Biochemist: A methionine juts from a helix of our target, a bacterial thioredoxin family protein, into the site where a nanobody is modelled to sit.

The target sequence is: MSDLKIEVFGAGCAKCRKTQELFMRALSEMGIAADVQHITDMNEMINRGVMFTPAVFINGEKVIEGKVPTLPEVFSLLRNAGAGP

The starting nanobody is: EVQVVESGGGLVQPGGSLRLSCAASGFSPGSEIAPIGWYRQAPGNQHERVAIIDQGGSTDYPDSVKGRFTISRDNAKNTGYLQMNSLKSEDTAVYYCATLINLDGGTERIYWGQGTQVTVSS

Modelled complex:
């Protein structure tokens, strides 16, 4: 089974929490398992090249920075990462 | 309009001390300053974190400066400080302040200062 890794960056922003919720909802609706981590460490943000939050990495690749995605965008990003049809 | 400005760098002999300041200004009333970090970069090297302090005052340092450098902050002045003692030639670098500011639009942005040169030389 493919292990999908999703990292949501944000130290305490409301939009960062919303973004994590959208990914959790999309995963639930698609019926797929993923490792979803919320990363709050500024040093990790800097090391990963994050300038704006929310930022989202899927399997190590940054796919969102500085905005809250729409649910359709989240589905598209998850499909592009190899999750379900 | 948001500005982060470092000061306090200069030339000092080995064993000496310097105190750096990091002042943040120009952000809107709804914005909050979260962690303040100090980073340094010598030519040809990647940035190295030398200190970080969170909003509640909790600190962290790498082994290379632990016991010699002390980070502090004055939240009323939106200013961070780095006290550097027992300086060594290996500490020579441009020192940058970085801070994560929670903007009133509900996002956060990392702001960097322009850098201040610290040179430790006999």

Numbering each chain sequentially, with no antibody scheme, how do they meet?

Structural biologist: That methionine, M42, lies against the binder's P35, I52 and L100. The binder's framework meets target N43 and I46, while CDR3 reaches the target loops around C13 and T53. These structures and every change in binding are computed predictions, unconfirmed by measurement. Each design is a mutation of the template, meaning the best design so far, and is compared with it.

Biochemist: Does E108D promote or disrupt association with the target?

Structural biologist: It is predicted to disrupt it severely. E108, in CDR3, hydrogen-bonds to the backbone of target A11 and G12, rests against A11, C13 and T53, and bonds to T53 through both side chain and backbone. With aspartate, the binder has no reliable placement. The charge is the same, so I infer that the shorter side chain cannot reach that backbone.

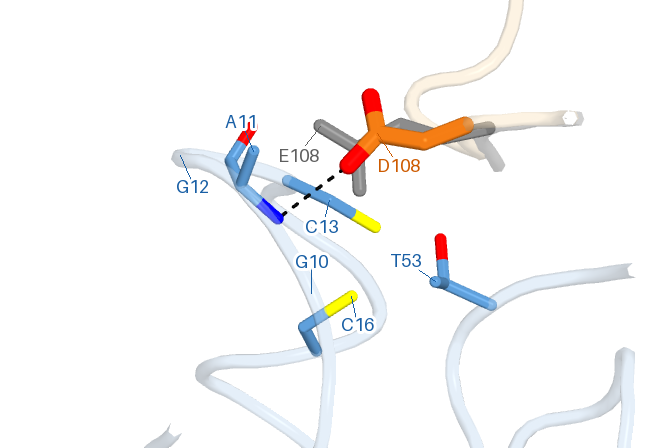
E108D, with the old side chain in gray, the new one in orange, and target residues including A11, G12, C13 and T53 in blue. Only one of the repeated predictions is pictured each time, with dashes for its possible hydrogen bonds; some don't hold up in repeat predictions, and the text doesn't count them.

Biochemist: With I110V, would the complex be more or less stable?

Structural biologist: Much less stable, by prediction. I110, also in CDR3, pairs its backbone with that of target M51, and the valine design finds no convincing pose. Valine could make the same hydrogen bond, so that contact doesn't explain the loss.

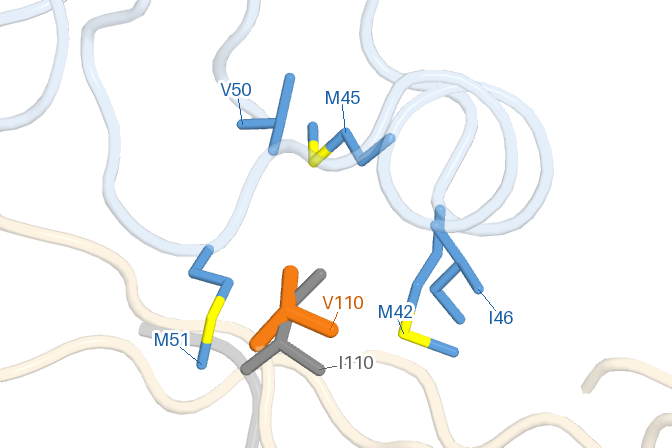
I110V beside target M42, M45, I46, V50 and M51.

Biochemist: After R109Y, does the nanobody bind more or less avidly?

Structural biologist: Far less avidly, the prediction suggests. R109 in CDR3 lies against target F52, and with tyrosine the docking becomes uncertain. Arginine can lay its long chain and flat, charged tip along an aromatic ring, a fit that a stiffer tyrosine may not reproduce.

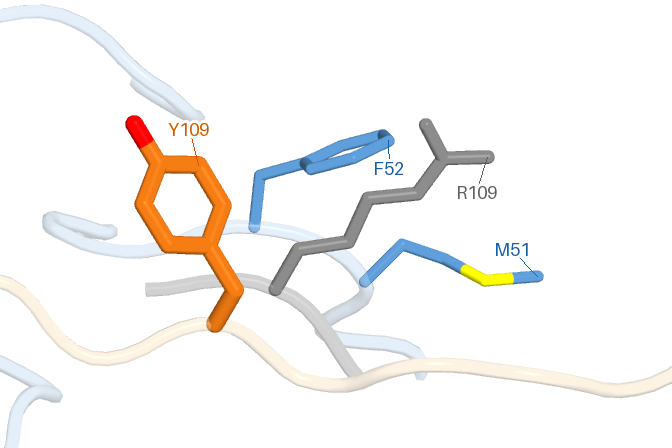
R109Y beside target M51 and F52.

Biochemist: What's the likely effect of R109T?

Structural biologist: A large predicted loss in binding, again without a dependable pose. Threonine is short and branched, and probably cannot cover target F52 as arginine does.

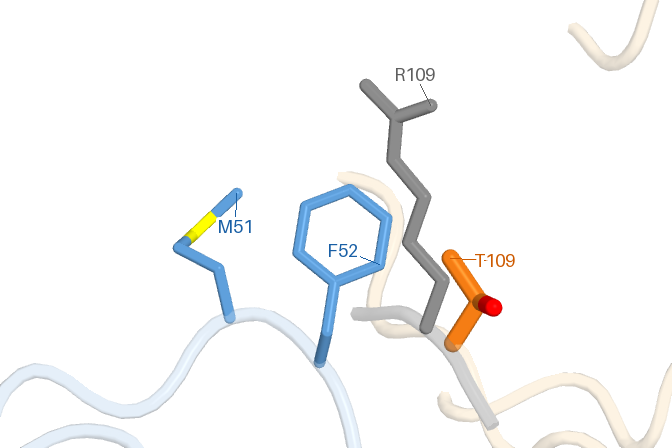
R109T laid onto the template's pose, with target M51 and F52.

Biochemist: How does T107V change affinity?

Structural biologist: It is expected to lower it. T107 in CDR3 sits against target T53, and the valine design cannot be placed with confidence. Valine has nearly the same shape but puts a methyl where the hydroxyl was, so polarity may matter here, perhaps for the loop's conformation.

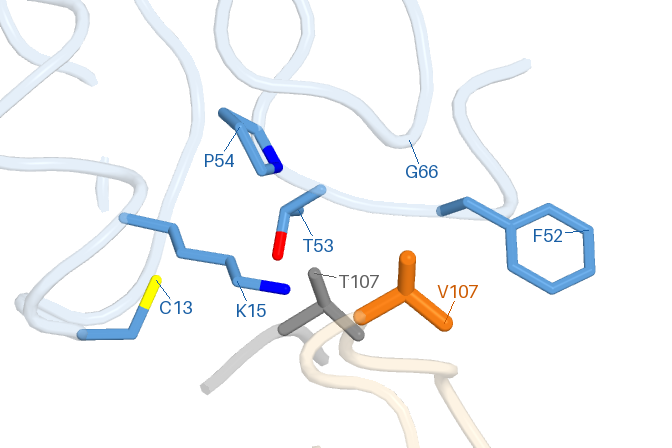
T107V with target C13, K15, F52, T53, P54 and G66.

Biochemist: If the binder carried G37V, would binding get stronger or weaker?

Structural biologist: It would weaken greatly, according to the prediction. G37 in CDR1 only grazes target M42, and with valine no clear binding mode emerges. A branched side chain may find no room where glycine fits.

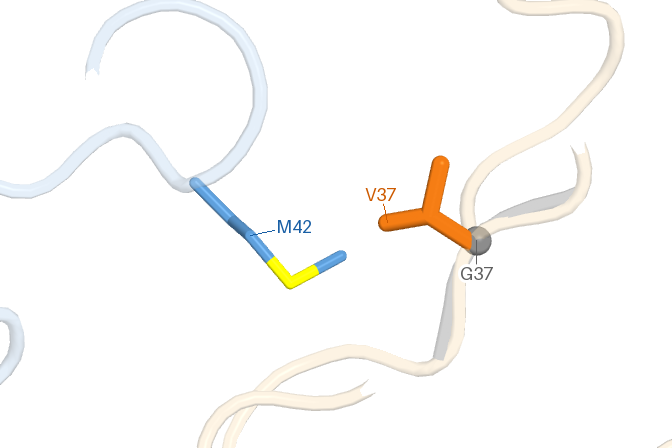
G37V laid onto the template's pose, with target M42.

Biochemist: Does I36W help or hinder association?

Structural biologist: It is predicted to hinder it. I36 in CDR1 hardly meets target M42, and the tryptophan design has no trustworthy pose. So faint a contact explains little, though the bulky ring might disturb the nanobody's own packing.

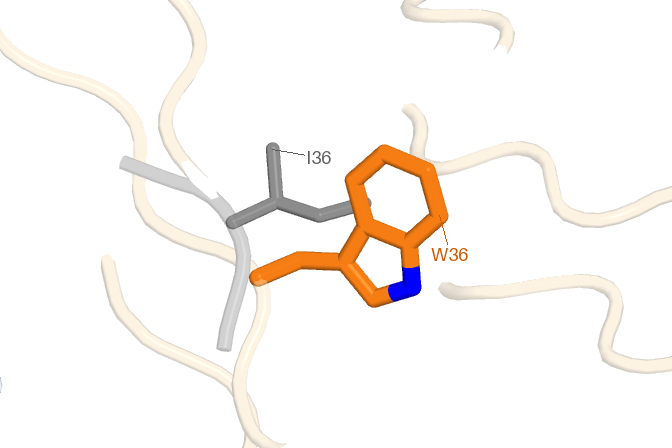
I36W, with no target residue near enough to be drawn.

Biochemist: Would L100K make the complex more or less stable?

Structural biologist: Far less stable, as modelled. L100 in CDR3 nestles against target M42 and M45, whereas lysine leaves the complex poorly defined. Those methionines offer a greasy surface with nothing to offset a buried charge, which probably accounts for the loss.

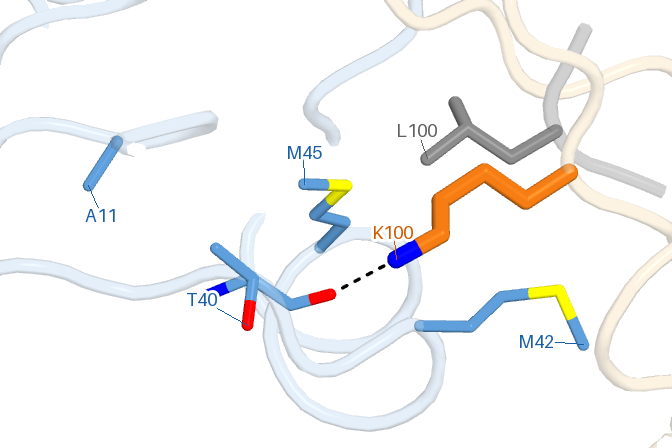
L100K with target A11, T40, M42 and M45.

Biochemist: After G105D, is binding more or less avid?

Structural biologist: More avid, by prediction, so this design becomes the template. Position 105 in CDR3 keeps its backbone hydrogen bond to target K15. The binder's G106 gains a backbone-to-backbone bond with K15, while its T107 stops packing against target T53. The aspartate may favor a loop shape that pairs better with the target. Its charge could also suit the lysine, but no salt bridge appears.

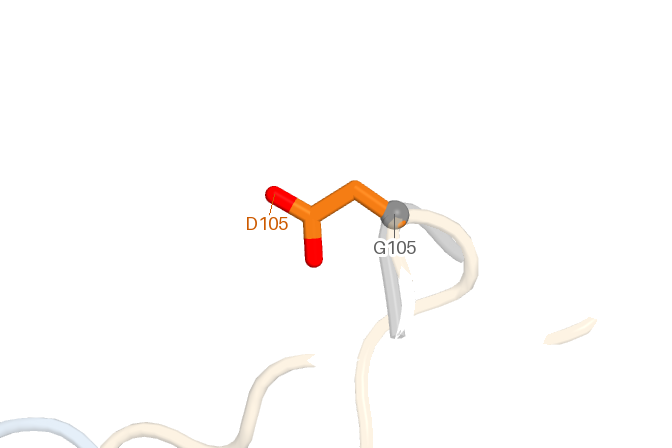
G105D, with no target residue near enough to be drawn.

Biochemist: With D105 carried forward, what's the likely effect of I110L?

Structural biologist: A predicted loss in binding. In this template, I110 touches target M42 as well as bonding to the M51 backbone. Leucine keeps both contacts and adds packing against target I46 and M51, so the contacts don't explain the result. Touching more residues need not mean fitting better.

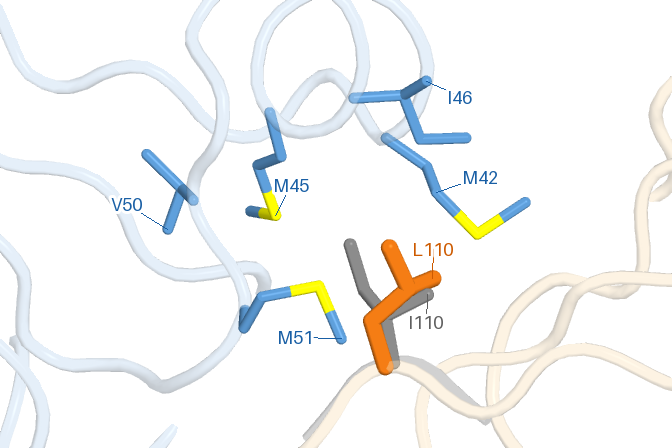
I110L beside target M42, M45, I46, V50 and M51.

Biochemist: How does N102R change affinity?

Structural biologist: Computed affinity stays about the same, and the template stands. N102 in CDR3 just brushes target G12 and C13. Arginine skims those and A11, and the binder's I110 picks up contact with target M45, but the longer side chain seems to find no firm partner.

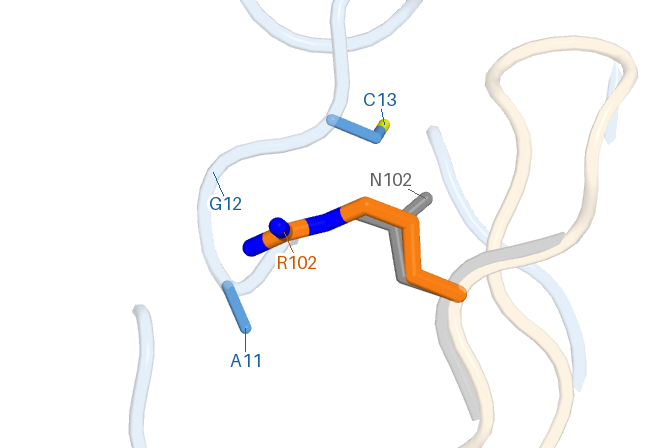
N102R near target A11, G12 and C13.

Biochemist: If the binder carried R109G, would binding strengthen or weaken?

Structural biologist: It is predicted to weaken sharply. Glycine removes the side chain that lies on target F52, and the binder has no settled position. Since tyrosine and threonine also lose heavily, I infer that this spot favors arginine's particular combination of reach, shape and charge.

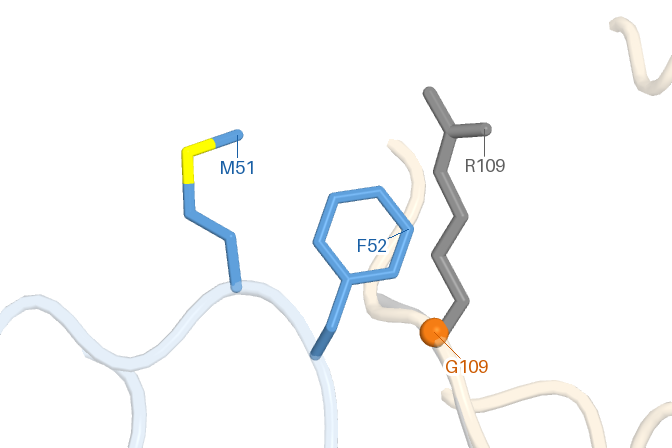
R109G beside target M51 and F52.

Biochemist: Does G106Y promote or disrupt association?

Structural biologist: It badly disrupts the modelled association. G106 makes the backbone bond to target K15 that arrives with the binder's D105, and the tyrosine design gives no credible pose. Glycine allows tight turns and close approaches, and a large ring could prevent either.

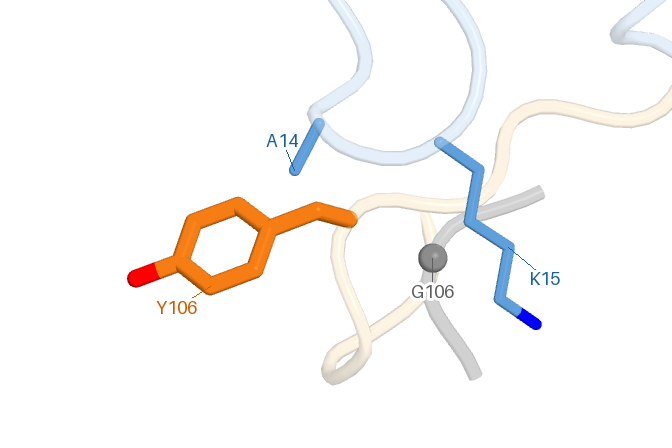
G106Y beside target A14 and K15.

Biochemist: With N102S, would the complex be more or less stable?

Structural biologist: About equally stable, by prediction, so the template keeps N102. Serine gives up the glancing contacts with target G12 and C13 and makes no lasting ones of its own. With both a longer and a shorter residue tolerated, this position appears to contribute little.

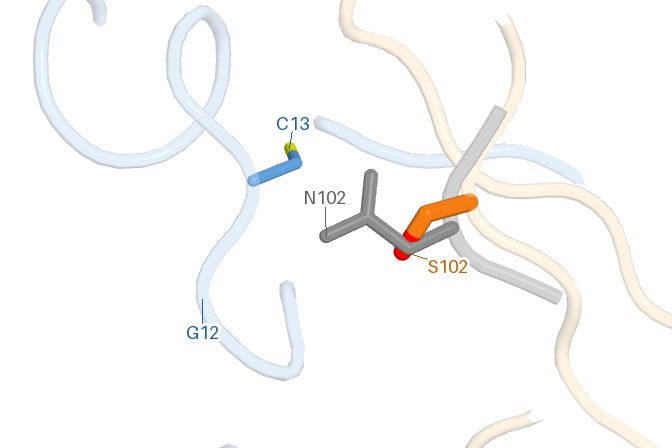
N102S near target G12 and C13.

Biochemist: After L100W, does the nanobody bind more or less avidly?

Structural biologist: Much less avidly, as computed. Leucine's fit against target M42 and M45 gives way to an uncertain pose. Tryptophan is hydrophobic but probably too large. Taken with the lysine result, that suggests the patch selects for both moderate size and nonpolar character.

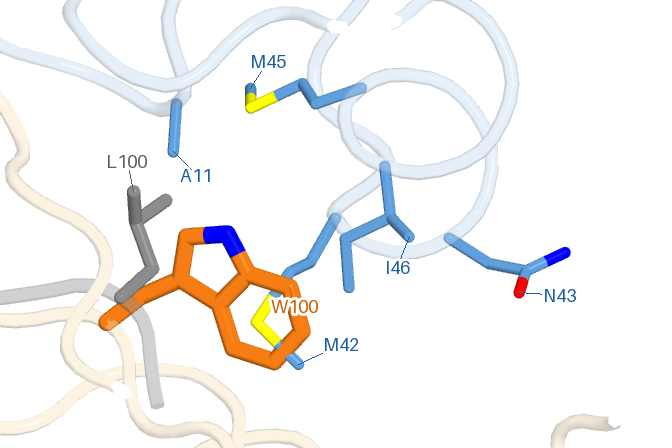
L100W laid onto the template's pose, with target A11, M42, N43, M45 and I46.

Biochemist: What's the likely effect of P35Y?

Structural biologist: A predicted gain in binding, and the mutation joins the template. P35 in CDR1 packs only against target M42. Tyrosine keeps that contact, extends to target A11 and T40, and hydrogen-bonds to the T40 backbone. The binder's I110 also gains packing against target M51. A ring tipped with a hydroxyl plausibly suits this edge of the site, where nonpolar surface adjoins exposed backbone.

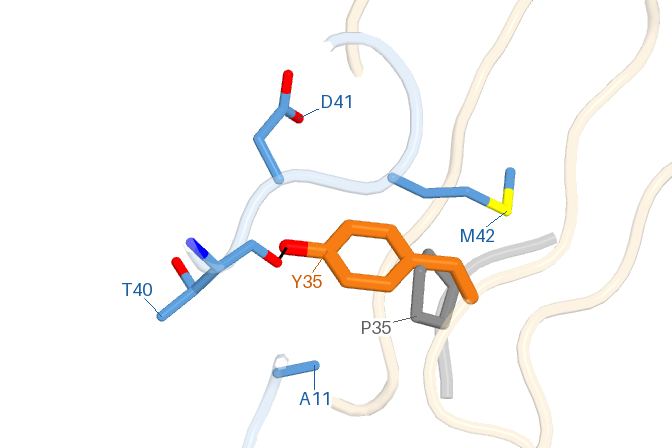
P35Y with target A11, T40, D41 and M42.

Biochemist: Which design ranks highest overall?

Structural biologist: The one carrying G105D and P35Y, which is predicted to bind far better than the start and has a confidently modelled interface.

Its sequence is: EVQVVESGGGLVQPGGSLRLSCAASGFSPGSEIAYIGWYRQAPGNQHERVAIIDQGGSTDYPDSVKGRFTISRDNAKNTGYLQMNSLKSEDTAVYYCATLINLDDGTERIYWGQGTQVTVSS

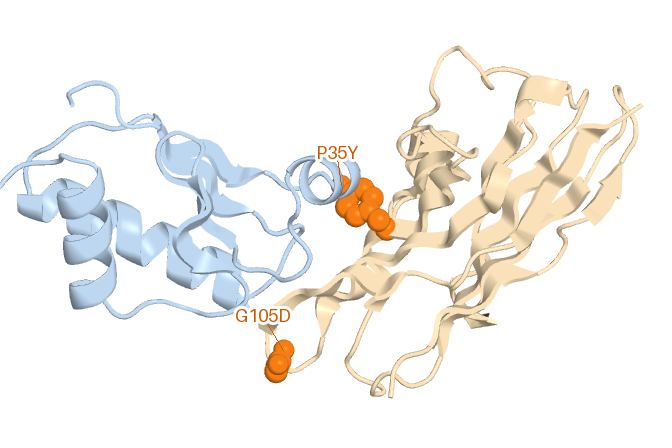
The whole final complex, with the target in pale blue, the binder in pale orange, and the changed side chains Y35 and D105 as orange spheres.

Biochemist: So what does this target want from a binder?

Structural biologist: The predictions favor a closely fitted cover for target M42, built from the binder's Y35, I52 and L100. That means a medium-sized aliphatic residue at 100 and, at 35, an aromatic one that can also hydrogen-bond. Framework Y39, R49 and W112 meet the target helix at N43 and I46, though no mutation here tests them.

Along CDR3, they favor glutamate at 108 to reach the backbone of target A11 and G12, arginine at 109 against target F52, and isoleucine at 110 beside target M51. Aspartate at 105 with glycine at 106 supports backbone bonding to target K15. Threonine is preferred to valine at 107, at least in the starting loop, while 102 accepts either replacement.

They argue against bulk at binder positions 36, 37 and 106, a positive charge or large ring at 100, and replacing arginine at 109. Even conservative swaps at 108 and 110 cost predicted binding, so exact length and branching seem to matter as much as chemical class.